# Shaping a minibinder against a Mucilaginibacter enzyme

The target was a catechol 2,3-dioxygenase-like lactoylglutathione lyase family enzyme from Mucilaginibacter.

Target sequence: MKIDRIDHLVLTVKDIDATCTFYTSILGMELETFGEGRKALKFGNQKLNLHQKGKEFEPKAYTPTPGAIDICFITTDNIEQLKAELENKNIQTQGIFERTGATGKIRSIYFRDPDQNLIEVSNYL

Starting minibinder sequence: EDVKEYFLIIEYDEDGNQQMYVISEEDLSDEEIEALEEAIERGGAEGIHILKFSFDKRKGKATLLAASAQ

Structure prediction before any mutation:
Amino acid sequence: MKIDRIDHLVLTVKDIDATCTFYTSILGMELETFGEGRKALKFGNQKLNLHQKGKEFEPKAYTPTPGAIDICFITTDNIEQLKAELENKNIQTQGIFERTGATGKIRSIYFRDPDQNLIEVSNYL
Amino acid sequence: EDVKEYFLIIEYDEDGNQQMYVISEEDLSDEEIEALEEAIERGGAEGIHILKFSFDKRKGKATLLAASAQ
């Protein structure tokens, strides 16, 4: 078996509309509606599929839990500018910190989404 | 019809813990909408910050319309 890339992840959320609004308005992701009304958040060549807690589609994670996700997104936008933009919207951030990414060093900021998932946004050095 | 408006409300409790709420304009009375828009113009309230977005259903994207200054 040879894995090439992550195609998508599933987030289980308390409120799909809140998550969609946050990720489209704050992270600039694109909402996709597919199938019989399923929601996904697109970015680059990947997506986050959304399950409503208690109404998950099968097959599903064994313990689907809102707030359990800790994910790092890579951007080419300036991380100092992004930190300022988030704080101007009164979203608390932590950082900027240097971290070890998958292929080298990154500079990172951290903030929370409506389910308290940890979001890291980073530039490669 | 392809564009809908939402408020994102960000609250901080006395311990500094952040909570977020999304309210569709469709779920509010005209009076409630006016009150939220006036709150945005006044800079929100202590520990309460309000953003207004339009959402374009066709593009699947949101645009910031207004934010309480803080």

All structures and binding effects described here were predicted by computation, not measured in a laboratory.

## The binder's strands and loops

L8Q with K59F, compared with the starting design, left the predicted advantage with the start. The variant put a polar glutamine in the binder's first strand and an aromatic ring in place of a loop lysine. Neither design could be placed reliably on the target, so no contacts explained the difference. The start remained the template, the design on which the next variant was built.

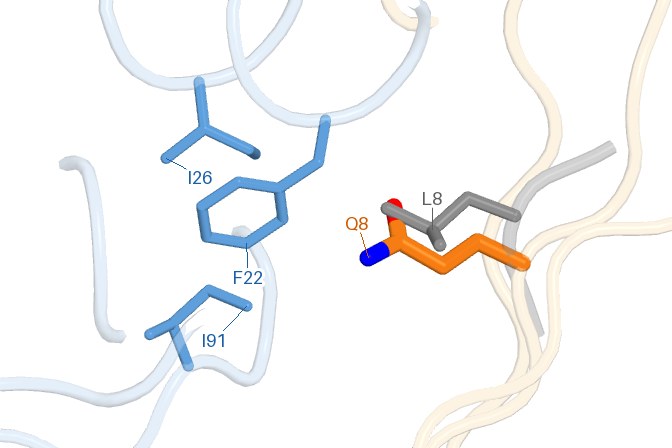
L8Q near target Phe22, Ile26 and Ile91, with the old side chain in gray, the new one in orange and target residues in blue. These views use one predicted model apiece and draw its polar contacts as dashes; the text follows the consensus of the predictions, so the two can differ.

Under I10M and F55L, predicted affinity moved upward, and this variant became the template. A defined binding arrangement emerged: binder Met10, in the first strand, rested against target Asn90 and Ile91, while binder Leu55, in the third, met target Thr24. A flexible methionine and a smaller leucine may have let the sheet settle onto the surface, though this comparison could not separate their contributions.

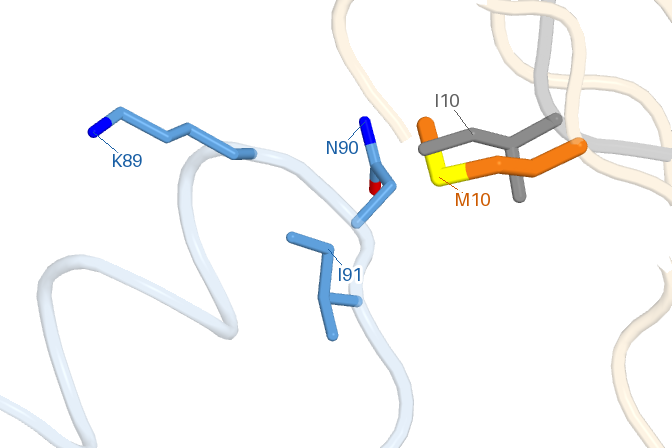
I10M with target Lys89, Asn90 and Ile91.

When G60F was introduced, the modelled complex was far weaker, and the template kept its glycine. Binder Gly60, in the fourth strand, had formed a backbone-to-backbone hydrogen bond with target Leu31. With phenylalanine there, the binder had no dependable placement. Such a bond brings two main chains close together, which probably left too little room for a rigid ring.

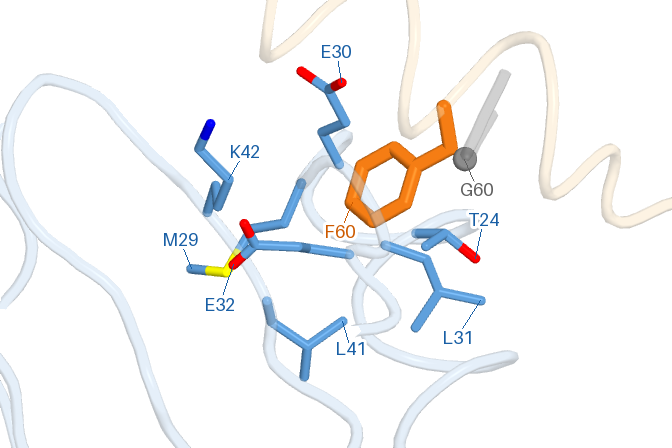
G60F laid onto the template's pose, among target Thr24, Met29, Glu30, Leu31 and Glu32.

With L51Y and A62V in place, the binder was predicted to underperform the template by a wide margin, and both were discarded. Binder Leu51 had lain against target Lys89, and binder Ala62 against target Thr24 and Ser25. The variant lost its defined position. Both substitutions added bulk against target helices, so crowding was plausible at either site.

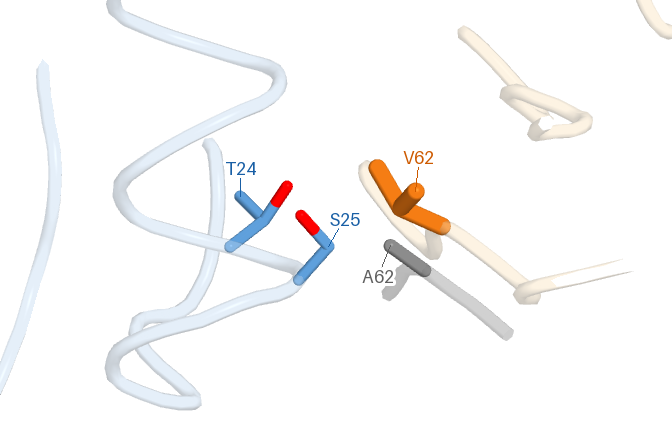
A62V with target Thr24 and Ser25.

Following L55F, the target was expected to be bound less well than by the template. This reversal left Met10 as the only change from the start. Binder Leu55 had touched target Thr24, and restoring the ring made the whole placement uncertain again. Leucine therefore mattered in its own right, perhaps by fitting the helix surface better, and it stayed.

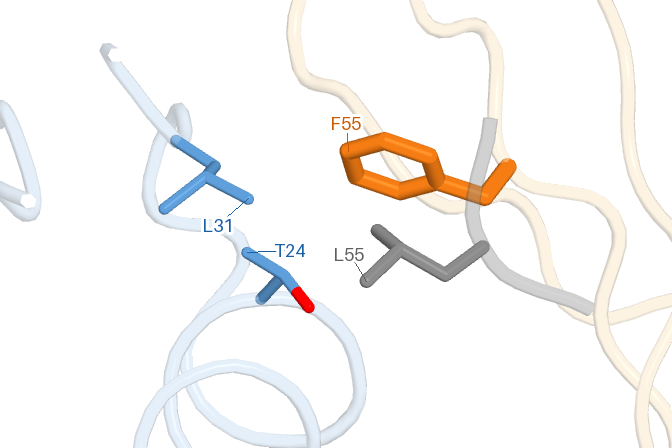
L55F with target Thr24 and Leu31.

Variant S68D was predicted to preserve affinity, and the template was unchanged. Serine and aspartate alike only grazed target Asn90 from the binder's C-terminal loop. With so little contact, the added negative charge apparently had little to gain or disturb.

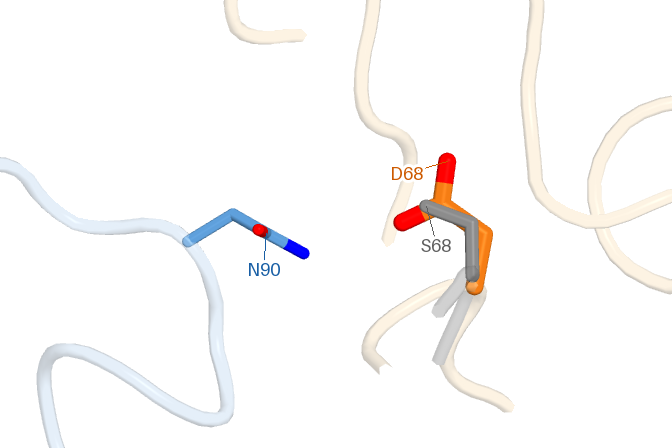
S68D beside target Asn90.

## Around target Phe22 and Gln92

Y6K with M20R, set against the template, gave the template a large predicted advantage. Binder Tyr6 had leaned on target Thr21, and binder Met20, in the second strand, had nestled against target Phe22, Asp113 and Pro114. The variant had no reliable binding arrangement and was dropped. Burying two charged groups probably cost more than the nearby aspartate could repay, though neither substitution was tested alone.

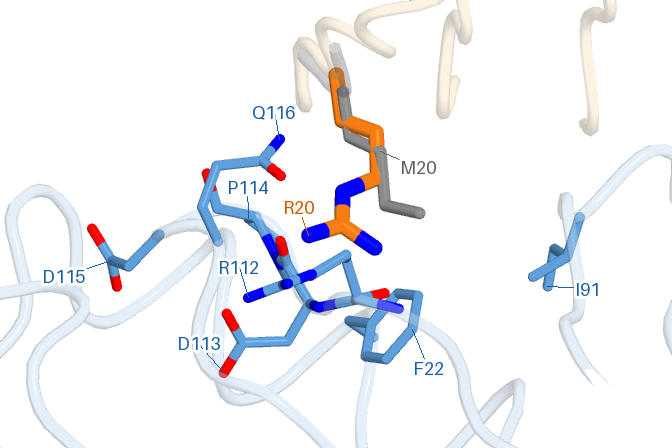
M20R laid onto the template's pose, with target Phe22, Ile91 and Arg112 through Gln116.

Under M20R and L64A, computed affinity fell sharply, and neither was kept. The binder again lacked a settled position. Its Leu64 had only brushed target Lys89, whereas its Met20 had covered the patch around target Phe22 and Pro114. Arginine, common to this variant and the previous one, was the likelier culprit, although trimming the leucine could also have disturbed the binder's own fold.

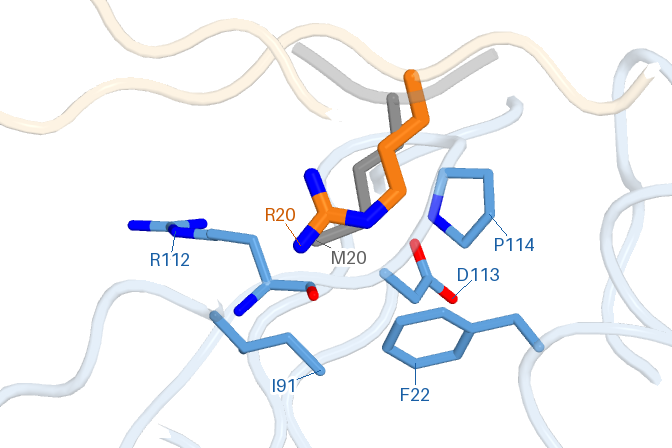
M20R superimposed on the template's pose, with target Phe22, Ile91, Arg112, Asp113 and Pro114.

When Q18L and Q70L were introduced, the predicted complex was much weaker, so both glutamines stayed. Binder Gln18 had hydrogen-bonded to the backbone of target Asn90 and Gln92, lain against target Ile91 and Gln92, and used its own backbone to bond with target Gln116. Binder Gln70 had simply touched target Asn90. The variant could not be positioned with confidence. Leucine's side chain cannot form hydrogen bonds, which made position 18 the stronger suspect.

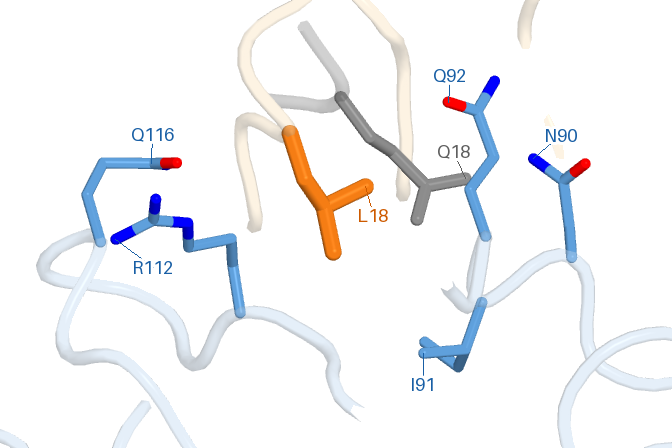
Q18L with target Asn90, Ile91, Gln92, Arg112 and Gln116.

## Along the target helix from Asp17 to Ile26

With F53I in place, the binder was predicted to outbind the template by a large margin, and the substitution was carried forward. In the third strand, binder Phe53 had contacted target Ser25. Isoleucine reached both Ser25 and Thr21, one turn apart on the target helix, and binder Tyr6 gained contact with target Asp17. The compact, branched side chain, well suited to a strand, may have let the sheet sit more snugly along the helix.

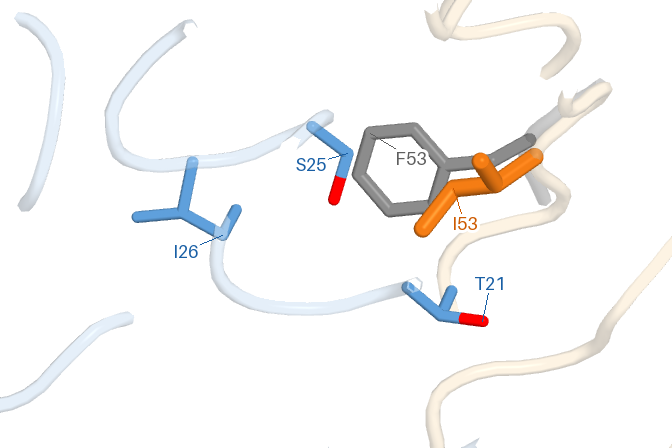
F53I with target Thr21, Ser25 and Ile26.

Following H49S and K57Y, the target was expected to be bound better, and the pair joined the template. Binder Ser49 kept the histidine's contact with target Asn90 and added a hydrogen bond to it. Binder Tyr57 exchanged the lysine's salt bridge with target Asp17 for a hydrogen bond and also lay against target Leu31 and Lys39, while binder Leu8 lost contact with target Ile26. Tyrosine's combination of a polar tip and a broad ring plausibly suited this mixed surface, but the gain belonged to the pair.

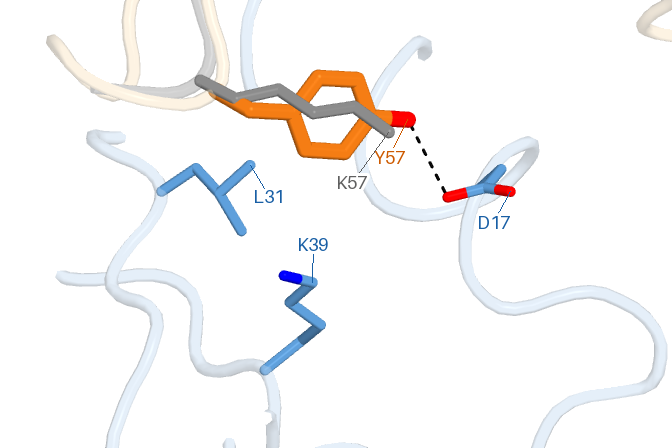
K57Y with target Asp17, Leu31 and Lys39.

Variant L8I came out as affinity-preserving in the predictions and was not adopted. Binder Leu8 had scarcely reached target Phe22, whereas isoleucine rested on target Thr21. Binder Gln19 gained a hydrogen bond to target Gln116, binder Met20 traded target Asp113 and Pro114 for Ile91, and binder Met10 lost target Asn90. The gains and losses seemed to cancel.

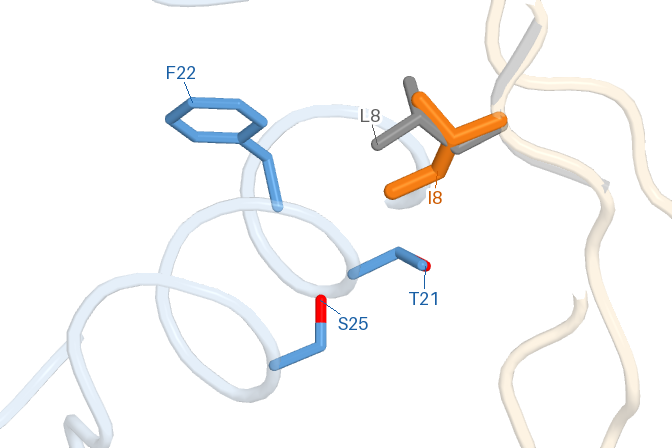
L8I with target Thr21, Phe22 and Ser25.

L8I with S49F, measured against the template only in the model, was a tie for predicted binding, so the template stood. Binder Ile8 again met target Thr21. Binder Phe49 stayed against target Asn90 but could not make the serine's hydrogen bond. Since L8I alone had been neutral, that bond looked dispensable, hinting that Tyr57 had contributed more to the earlier paired gain.

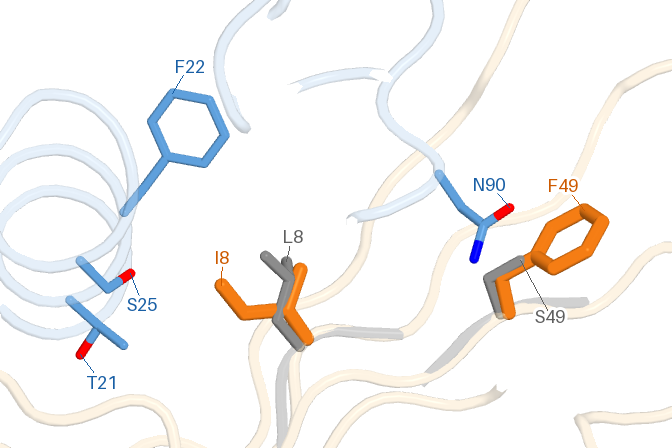
L8I and S49F with target Thr21, Phe22, Ser25 and Asn90.

## The patches at target Pro114 and Leu31

Under M20A and L51R, modelled affinity moved downward, and the variant was set aside. Binder Ala20 still touched target Phe22 and Pro114 but no longer Asp113. Binder Arg51 retained contact with target Lys89, bringing two positive charges together. Elsewhere, binder Leu8 and Gln19 gained contacts, while binder Met10 lost target Asn90 and binder Gln18 lost a backbone hydrogen bond to target Gln92. Thinner packing, charge repulsion or both could have caused the decline.

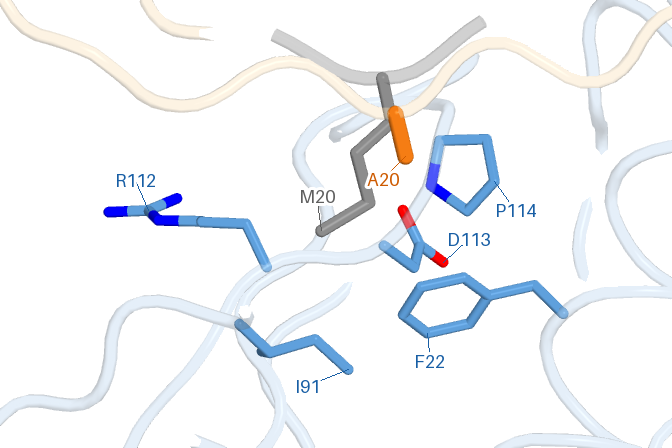
M20A with target Phe22, Ile91, Arg112, Asp113 and Pro114.

When G60K was introduced, the computed complex was weaker, and glycine was again retained. Binder Lys60 preserved the backbone bond to target Leu31 and added contacts with target Glu30 and Leu31. However, binder Tyr6 lost target Asp17, and binder Tyr57 lost both its hydrogen bond to Asp17 and its contact with target Lys39. Making room for even a flexible side chain apparently disturbed useful interactions nearby.

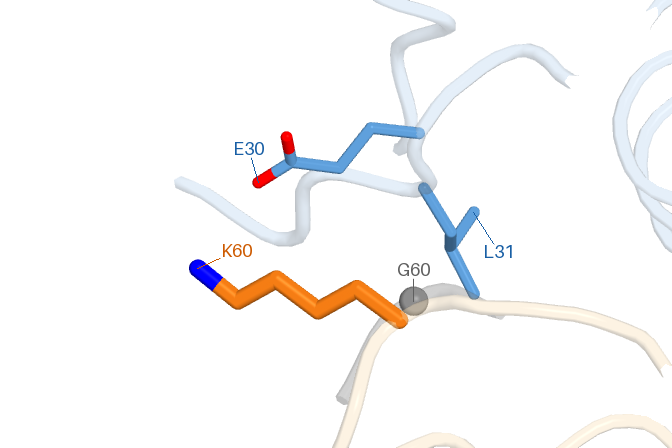
G60K with target Glu30 and Leu31.

With I53L and L55P in place, the binder fell far short of the template in predicted binding, and neither was carried forward. Binder Leu53 kept target Ser25 but lost Thr21. Binder Leu55 had by now been touching target Cys20, Thr24 and Leu31, whereas proline met only target Thr21. Binder Tyr57 picked up target Thr21 and Thr24, while binder Tyr6, Gln18 and Met20 all lost interactions. Proline lacks a backbone amide hydrogen and may have distorted the strand, though its effect was not isolated.

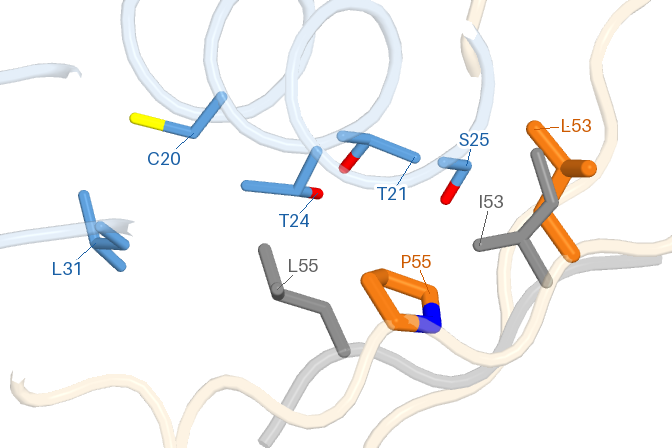
I53L and L55P with target Cys20, Thr21, Thr24, Ser25 and Leu31.

Following M20I, the target was expected to be bound about as well as by the template, which kept its methionine. Binder Ile20 covered the same target residues, Phe22, Asp113 and Pro114, and binder Leu8 regained target Ile26. This patch seemed to accept a differently shaped hydrophobic side chain of similar size.

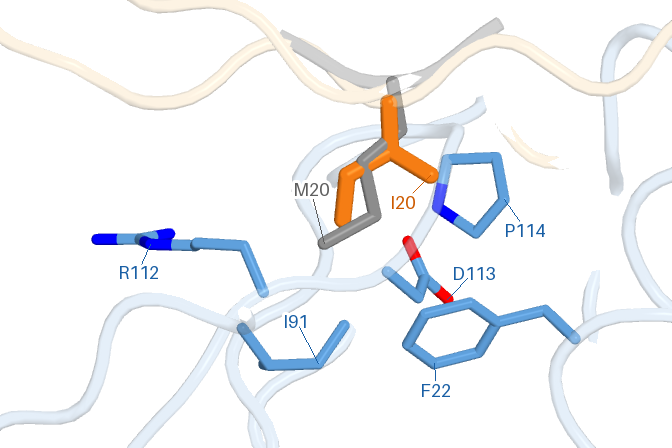
M20I with target Phe22, Ile91, Arg112, Asp113 and Pro114.

The variant carrying Y57R and A69E was predicted to lower affinity and was not kept. Binder Arg57 formed a salt bridge with target Asp17, but gave up the tyrosine's packing against target Leu31 and Lys39 and put a positive charge near that lysine. Binder Glu69 lost the alanine's faint contact with target Asn88 and Asn90, while binder Leu8 regained target Ile26. The salt bridge probably could not offset the lost ring and the repulsion, although the glutamate may have contributed.

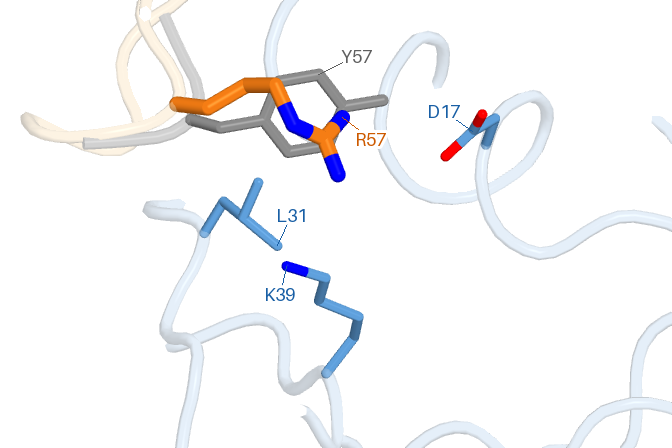
Y57R with target Asp17, Leu31 and Lys39.

L55Q with A69V, compared with the template, left the predicted advantage with the template, which was retained. Binder Gln55 touched and hydrogen-bonded to target Thr24 but lost the leucine's contacts with target Cys20 and Leu31. Binder Val69 skimmed target Asn88 and Asn90 just as alanine had. The likelier explanation was that the new hydrogen bond was a poor trade for nonpolar packing.

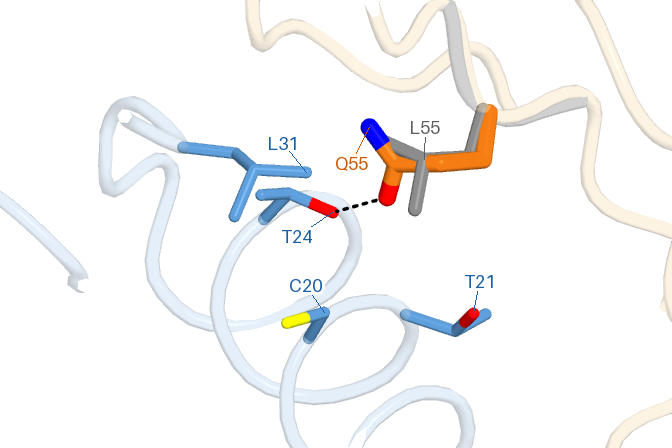
L55Q with target Cys20, Thr21, Thr24 and Leu31.

## The whole interface

The best design overall carried I10M, H49S, F53I, F55L and K57Y. It was predicted to bind far better than the start, with a confidently modelled interface.

Final sequence: EDVKEYFLIMEYDEDGNQQMYVISEEDLSDEEIEALEEAIERGGAEGISILKISLDYRKGKATLLAASAQ

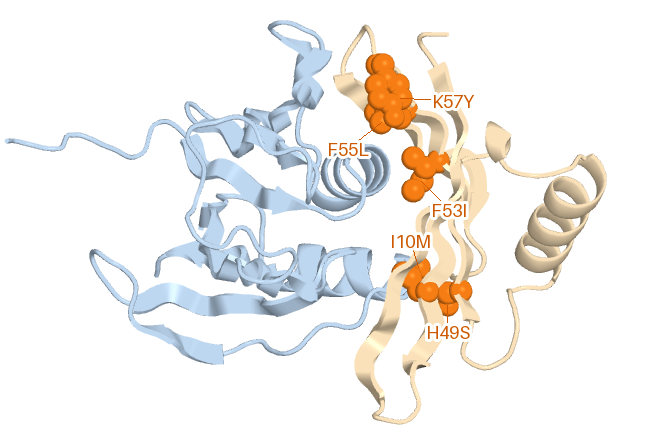
The final complex, with the target in pale blue, the binder in pale orange and the side chains that differ from the start as orange spheres.

The predictions favored a binder sheet that laid compact, nonpolar side chains along the target helix: Ile53 on target Thr21 and Ser25, Leu55 on target Cys20, Thr24 and nearby Leu31, and Ala62 on target Thr24 and Ser25. Binder position 20 suited methionine or isoleucine against target Phe22 and Pro114. Binder Tyr6, Met10 and Leu51 extended the packing, as did Tyr12 and Val22, which were never varied.

At the two ends of this surface, the favored designs made hydrogen bonds. Binder Gln18 bonded to the backbone of the target loop from Asn90 to Gln92. Binder Gly60 paired with the backbone of target Leu31, and binder Tyr57 bonded to target Asp17 while covering target Leu31 and Lys39. Binder positions 49 and 68 looked more tolerant, and position 8 accepted leucine or isoleucine.

The clearest things to avoid, from single substitutions, were phenylalanine at binder position 53 or 55 and a large side chain at 60. Paired substitutions argued less directly against charge at binder positions 6, 20, 51 and 57, extra bulk at 51 or 62, alanine at 20, proline or glutamine at 55, and leucine at 18. Overall, the predictions favored close nonpolar packing with intact backbone hydrogen bonds over a new polar contact bought at their expense.